# Editing an antibody Fv against a Spo0E family phosphatase

The target is an aspartyl-phosphate phosphatase Spo0E family protein from Rossellomorea.

Target sequence: MITTRDTASEKVILHKISIKQKTMLRIGARYGLNDYRTVRISQELDKLITKYQELNIIKSAECPQR

Starting Fv, numbered sequentially along each chain: VH: QVQLQQSGAELVRPGASVTLSCKASGYTFTSGLMHWVKQTPVHGLEWIGTIIPSSGYAAYNQKFKGKAILTAGKSSSTAYMELRSLTSEDSAVYYCTGGYLGVEYWGQGTLVTVSA VL: DVVMTQTPLSLPVSLGDQASISCRSSQSLVINNVLMFLHWYLQKPGQSPNLLIYKATNRFSGVPDRFSGSGSGTDFTLKISRVEAEDLGVYFCSQTLHIPYTFGGGTKLEIK

Predicted starting complex, target first:
Amino acid sequence: MITTRDTASEKVILHKISIKQKTMLRIGARYGLNDYRTVRISQELDKLITKYQELNIIKSAECPQR
Amino acid sequence: QVQLQQSGAELVRPGASVTLSCKASGYTFTSGLMHWVKQTPVHGLEWIGTIIPSSGYAAYNQKFKGKAILTAGKSSSTAYMELRSLTSEDSAVYYCTGGYLGVEYWGQGTLVTVSA
Amino acid sequence: DVVMTQTPLSLPVSLGDQASISCRSSQSLVINNVLMFLHWYLQKPGQSPNLLIYKATNRFSGVPDRFSGSGSGTDFTLKISRVEAEDLGVYFCSQTLHIPYTFGGGTKLEIK
Repeated sequence: MITTRDTASEKVILHKISIKQKTMLRIGARYGLNDYRTVRISQELDKLITKYQELNIIKSAECPQR
Repeated sequence: QVQLQQSGAELVRPGASVTLSCKASGYTFTSGLMHWVKQTPVHGLEWIGTIIPSSGYAAYNQKFKGKAILTAGKSSSTAYMELRSLTSEDSAVYYCTGGYLGVEYWGQGTLVTVSA
Repeated sequence: DVVMTQTPLSLPVSLGDQASISCRSSQSLVINNVLMFLHWYLQKPGQSPNLLIYKATNRFSGVPDRFSGSGSGTDFTLKISRVEAEDLGVYFCSQTLHIPYTFGGGTKLEIK
């Protein structure tokens, strides 16, 4: 069962992703897609996306077997 | 160079259990995700489940709950999948796959043959 | 479960042809209007699948630029601009947004 805390965490992660995407578009438009600043922002975005996927796994997760 | 090295082929009898392993090298195992996938000619590629190596939490395809158990050894950078109560329908090639993006690297596959 | 429908099932080509493979999902694979959890793989004969395109449009490291991915929502396309012999095999799409994660049935690219 998904808890209220899990839903709030999803909303926070998606908000951070949205902000990072807007930043990446702005920096990309200013400096180009190959500029180191654009590349750095893209990598940070990928990390947030992976955190989002981890949250989805946790929501569906069972306890580790011992 | 990233590598997912899977354990060798298994020939097992119905009713037995087997544990497959997947050793990761060339990236930080605990920073990524590890999936297990079954491949047969009849059903194609089927996602079995995913483990988060850093925490040990695993999510499963409902089809494989009770059949597969996913674990990870953080210090050995190795993911494990136990297949229980084997039948001929469990005969397949099993892959581990994952990485930082969760989708980028695949092991070489482990053939499991269940034969009376 | 999200159903991933690939077409065609078999795609005979001559070397040098352009090839186009479709993947359609039963549910949207997009969040935040731009994040697409659709990936493309090639499984060459006797090998495990290898990642070609992730997040619908991003070529993975080492993948030739003749491969490109496009699409959004539920409709995605992989294109190969000039088919080479090393491109032959079975192509799969997959989605990693909705649990259970699912794969398309595959498209076999072969010489006619």

All structures and binding effects described here are computed predictions, not measurements.

Design 1. Light-chain I99L alters a CDR-L3 residue that rests against target I57 and S60. The change is predicted to be neutral for binding. Leucine keeps I57 but loses S60, suggesting that a similar aliphatic side chain suffices here. The starting Fv remains the working design.

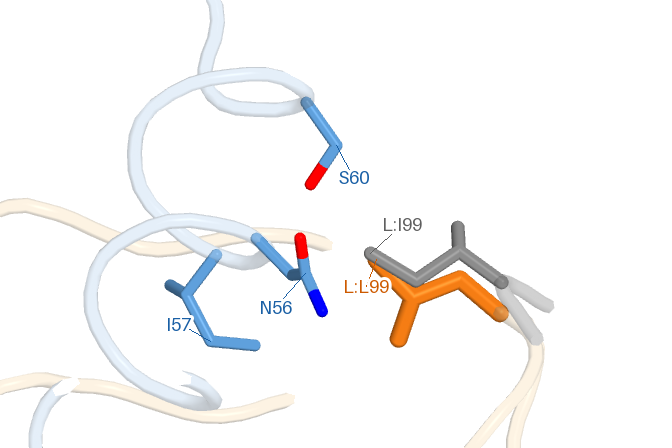
Light-chain I99L near target N56, I57 and S60, with the old side chain gray, the new one orange and the target's residues blue. These views use one predicted model apiece and draw its polar contacts as dashes; the text counts only contacts that most of the models share.

Design 2. Light-chain K55A removes a CDR-L2 salt bridge to target D46, and light-chain L97K replaces a leucine that grazes target Y52 and N56. Predicted binding goes down sharply, and the edits are dropped. The complex cannot be modelled reliably, so the new contacts are unknown. Either the lost ion pair or the added charge could be responsible.

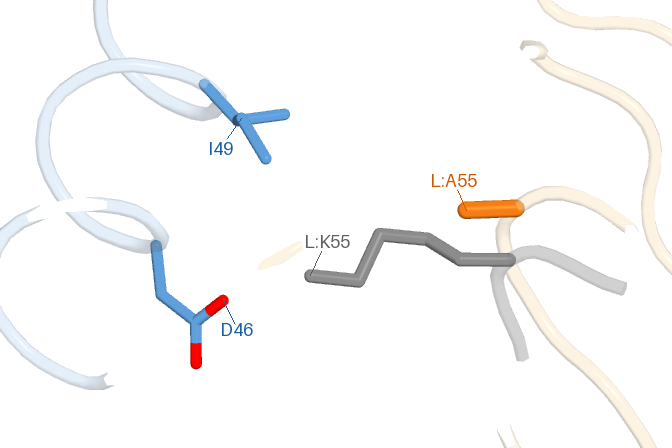
Light-chain K55A beside target D46 and I49.

Design 3. Heavy-chain T50I and L101D alter residues lying against target I57 and D46, respectively. Compared with the working design, this variant is predicted to bind worse and is set aside. The isoleucine still meets I57 and the aspartate hydrogen-bonds to target T50, but the light-chain K55 salt bridge disappears. A carboxylate so near target D46 may be unwelcome, though neither edit is tested alone.

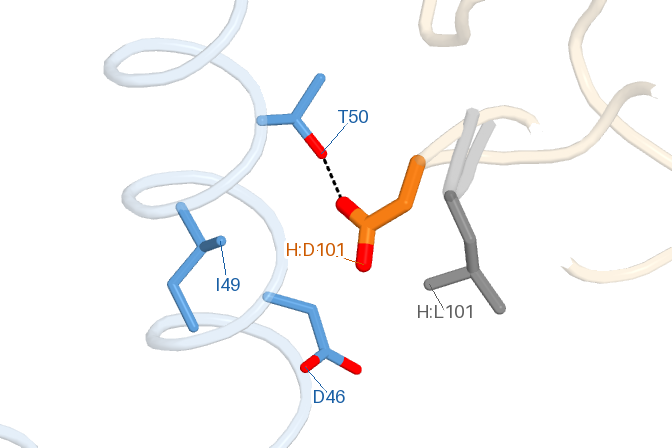
Heavy-chain L101D near target D46, I49 and T50.

Design 4. Heavy-chain A58K alters a residue skimming target A61 and E62. It comes with light-chain V34N, which touches target Q21, and light-chain I99S, at the I57 and S60 contact. The edits are predicted to leave a poorer binder and are not kept. All the new side chains make only glancing contact, and heavy-chain A59 leaves target I57. Lost nonpolar packing is a plausible cause.

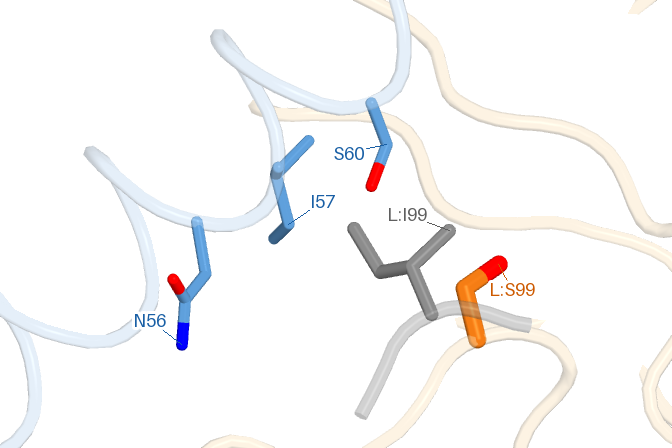
Light-chain I99S near target N56, I57 and S60.

Design 5. Heavy-chain L101N replaces the CDR-H3 leucine beside target D46. As far as predicted binding goes, the edit is neutral, and the working design stands. Asparagine trades that contact for a hydrogen bond to target T50. Unlike in design 3, the nearby salt bridge survives, so an uncharged polar group seems acceptable here.

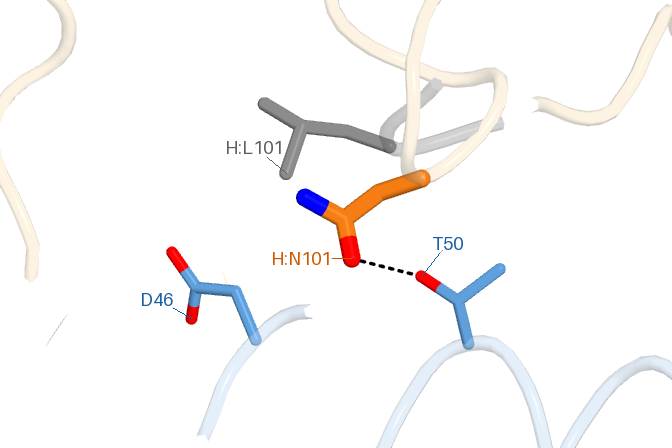
Heavy-chain L101N beside target D46 and T50.

Design 6. Heavy-chain G32I alters a residue just within reach of target E54, while heavy-chain I52A shortens a CDR-H2 side chain spanning target E54, I57 and I58. The variant is modelled as a compromised binder and is discarded. Alanine has no lasting contact, and the new isoleucine only brushes E54. Uncovering the target's isoleucines probably costs more than the added bulk returns.

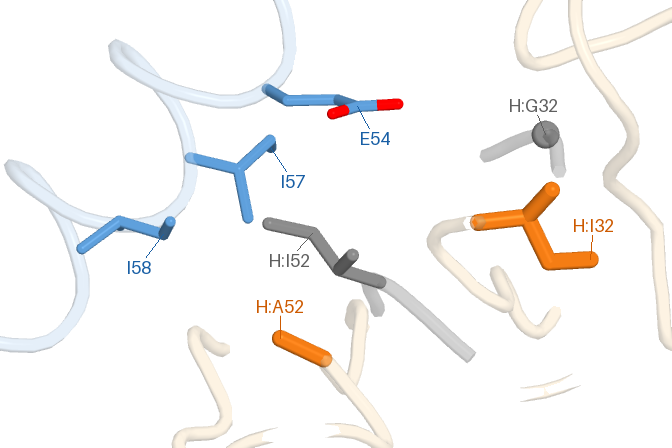
Heavy-chain I52A and G32I with target E54, I57 and I58.

Design 7. Light-chain I31L and L35I exchange isomers in CDR-L1, where the first residue touches target L14 and Y52 and the second target I17 and I49. The change is predicted to help binding, and this becomes the working design. L31 keeps both partners, while I35 keeps only I49. Heavy-chain L33 gains target T50 and E54, heavy-chain Y57 gains target C63, and light-chain F37 loses target Y52. The Fv may sit more snugly, but these contacts do not clearly explain the gain.

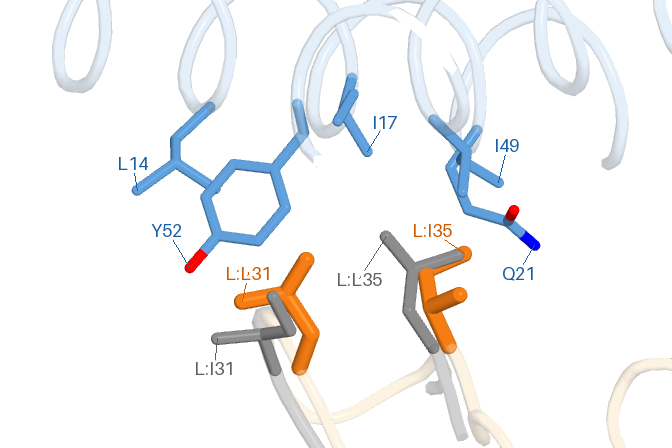
Light-chain L35I and I31L among target L14, I17, Q21, I49 and Y52.

Design 8. Heavy-chain L33V shortens a residue against target T50, E54 and I57, and light-chain F37G removes a ring lying over target I49 and Q53. Predicted binding goes down, so neither edit is kept. Valine reaches only E54, glycine holds no contact, and light-chain I35 loses target I49. New contacts from light-chain V34 and M36 apparently cannot make up for the missing bulk.

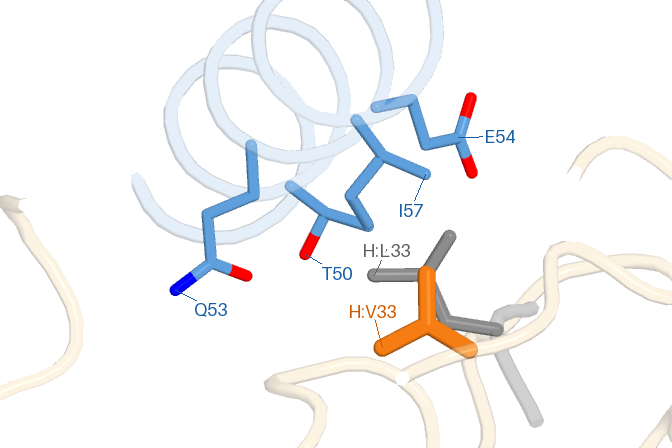
Heavy-chain L33V near target T50, Q53, E54 and I57.

Design 9. Light-chain N32L replaces a CDR-L1 asparagine that hydrogen-bonds to the backbone of target L14. Set against the working design, the variant is predicted to bind better, and the edit is carried forward. Leucine lies along target L14, I17 and S18. Covering this largely nonpolar helical surface seems worth more than a hydrogen bond that water can also supply.

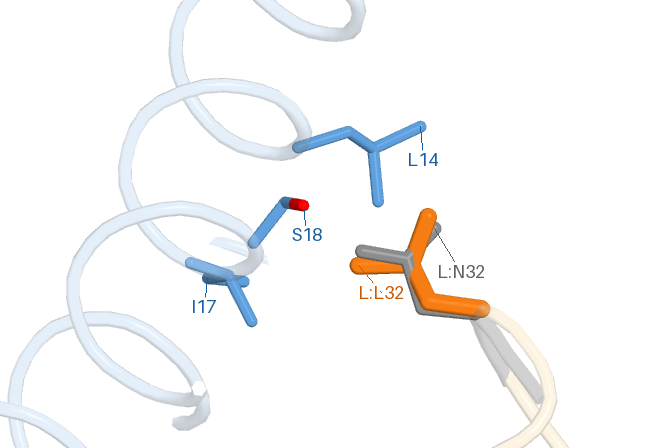
Light-chain N32L beside target L14, I17 and S18.

Design 10. Heavy-chain A59L enlarges a residue against target I57 and S60, and heavy-chain Y100N alters one whose backbone hydrogen-bonds to target T50. The pair is predicted to make a poorer binder and is dropped. Both positions keep their contacts, but light-chain I99 and Y101 lose target I57. The leucine may crowd them out, although its effect is not isolated.

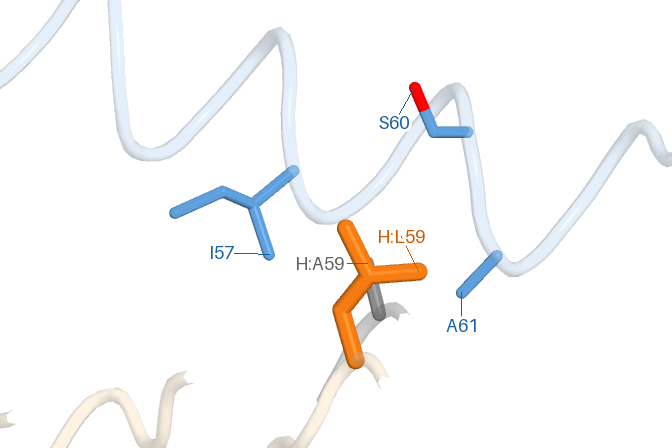
Heavy-chain A59L near target I57, S60 and A61.

Design 11. Light-chain I99W puts a large ring in place of the isoleucine against target I57. For binding, the edit is predicted to be detrimental, and I99 stays. Tryptophan meets target S60 instead, and heavy-chain I52 and A59 also lose I57. The ring probably fits poorly among the side chains enclosing that residue.

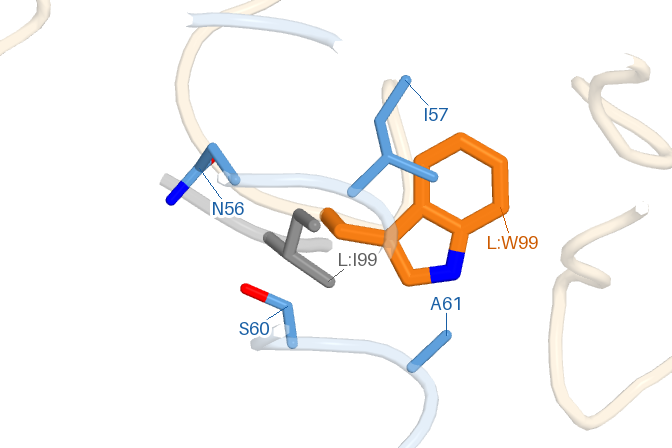
Light-chain I99W near target N56, I57, S60 and A61.

Design 12. Light-chain L32W, F37Y and L97F enlarge residues that respectively cover target L14, I17 and S18, cover I49 and Q53, and graze Y52 and N56. The variant is modelled as a severely compromised binder and is discarded. No trustworthy arrangement of the complex emerges. Overcrowding is possible, but no single edit can be blamed.

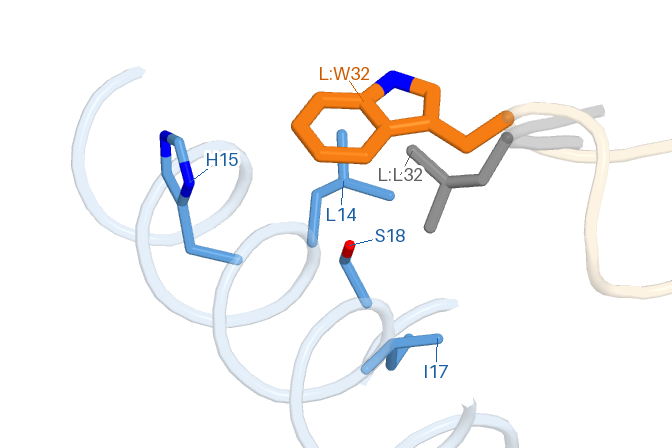
Light-chain L32W near target L14, H15, I17 and S18.

Design 13. Heavy-chain L101G removes the side chain beside target D46. Light-chain L31I restores the original residue at target L14 and Y52, and light-chain I99R brings a charge to the I57 contact. The change is predicted to hurt binding and is not kept. Glycine only skims the target, I31 loses L14, and arginine meets S60 instead of I57. Light-chain T96 also loses a backbone hydrogen bond to target Q53. Each loss may contribute.

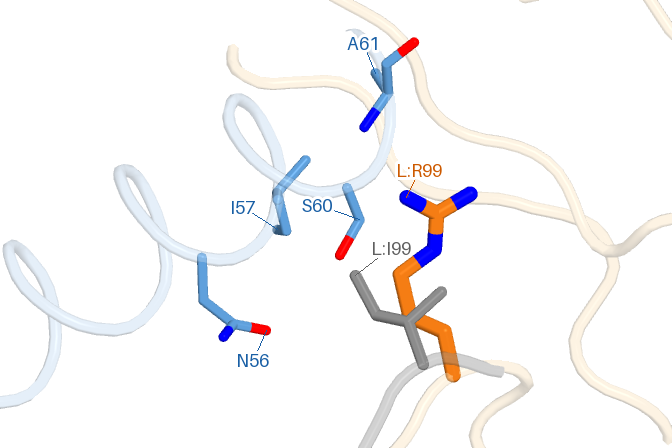
Light-chain I99R near target N56, I57, S60 and A61.

Design 14. Light-chain I99V and Y101G shrink CDR-L3 residues that both press against target I57. Predicted binding falls steeply, and the working design stands. Valine shifts to target N56 and S60, while glycine makes no persistent contact. Stripping the light chain's cover from I57 is the likely cause, though the glycine may also loosen the loop.

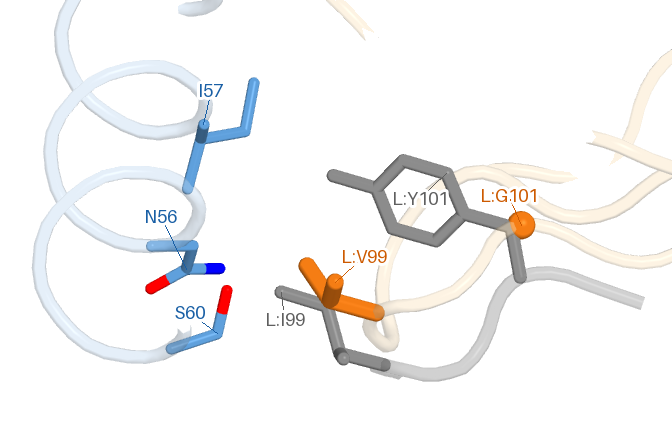
Light-chain I99V and Y101G with target N56, I57 and S60.

Design 15. Light-chain I99P places proline at the same contact with target I57. Relative to the working design, its binding is predicted to be worse, so it is set aside. Proline touches target N56 and S60 instead, and heavy-chain I52 also loses I57. As with the other replacements at light-chain 99, the outcome appears to follow whether the side chain still meets I57.

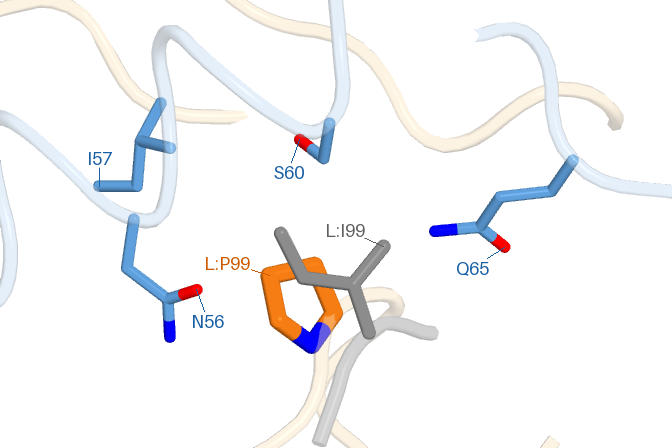
Light-chain I99P near target N56, I57, S60 and Q65.

Design 16. Heavy-chain S31E alters a CDR-H1 residue with no lasting target contact, and heavy-chain Y100G alters the one whose backbone bonds to target T50. Light-chain L97F replaces the leucine grazing target Y52 and N56. Together they are predicted to make a better binder, which becomes the working design. E31 stays clear of the target, G100 keeps the hydrogen bond, and F97 just brushes Y52. The contacts do not explain the gain, though they suggest the tyrosine ring is dispensable.

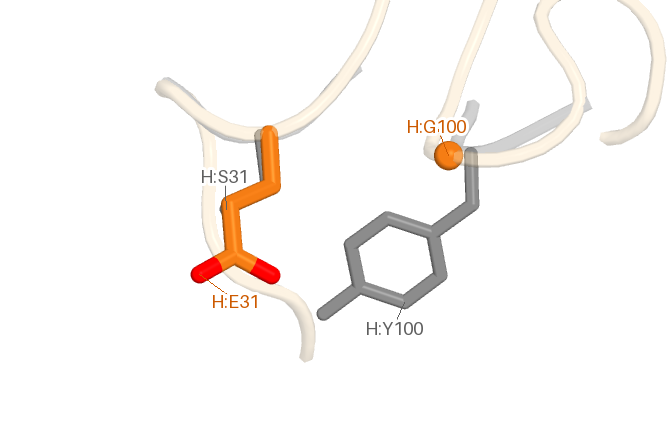
Heavy-chain Y100G and S31E, with no target residue close enough to be drawn.

Design 17. Heavy-chain S55N alters a residue with no persistent contact, heavy-chain Y57K one against target I58, and light-chain V34T one against target Q21. The combination is predicted to be neutral for binding and is not adopted. N55 grazes I58, K57 keeps I58 and forms a salt bridge with target E62, and T34 hydrogen-bonds to Q21. Light-chain L32 loses target S18. The new polar bonds may only repay the cost of shedding water.

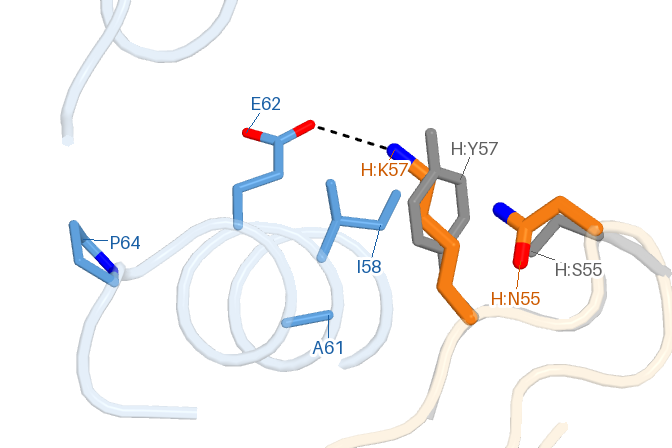
Heavy-chain Y57K and S55N near target I58, A61, E62 and P64.

Design 16 is the best overall, carrying heavy-chain S31E and Y100G and light-chain I31L, N32L, L35I and L97F. It is predicted to bind far better than the starting Fv, with moderate confidence in the modelled interface.

Final sequence: VH: QVQLQQSGAELVRPGASVTLSCKASGYTFTEGLMHWVKQTPVHGLEWIGTIIPSSGYAAYNQKFKGKAILTAGKSSSTAYMELRSLTSEDSAVYYCTGGGLGVEYWGQGTLVTVSA VL: DVVMTQTPLSLPVSLGDQASISCRSSQSLVLLNVIMFLHWYLQKPGQSPNLLIYKATNRFSGVPDRFSGSGSGTDFTLKISRVEAEDLGVYFCSQTFHIPYTFGGGTKLEIK

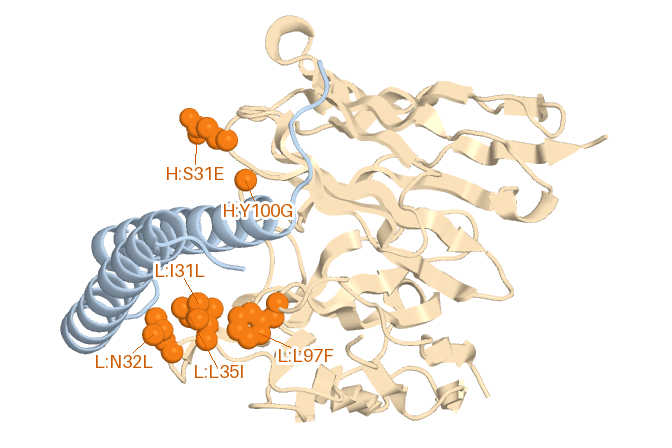
The whole final complex, with the target pale blue, the binder pale orange and side chains that differ from the start as orange spheres.

The predictions favor well-fitted nonpolar cover of the target's helices. Target I57 is central, enclosed by heavy-chain T50, I52 and A59 and light-chain I99 and Y101. Light-chain 99 suits isoleucine or leucine, whereas tryptophan and proline each lower predicted binding. Around target L14, I17, I49 and Y52, the favored set is leucine at light-chain 31 and 32, isoleucine at 35 and phenylalanine at 37. Light-chain N32L is the only edit predicted to help on its own.

The favored design also keeps the light-chain K55 salt bridge to target D46, the light-chain T96 hydrogen bonds to target Q53, and the heavy-chain 100 backbone bond to target T50, which needs no side chain. Heavy-chain 101 accepts leucine or asparagine.

On evidence from combined edits, the predictions discourage trimming heavy-chain I52 or light-chain F37, K55 or Y101, enlarging heavy-chain A59, placing an acid near target D46, and adding bulk at several light-chain contacts at once. Extra polar bonds to target Q21 and E62 bring no predicted net gain.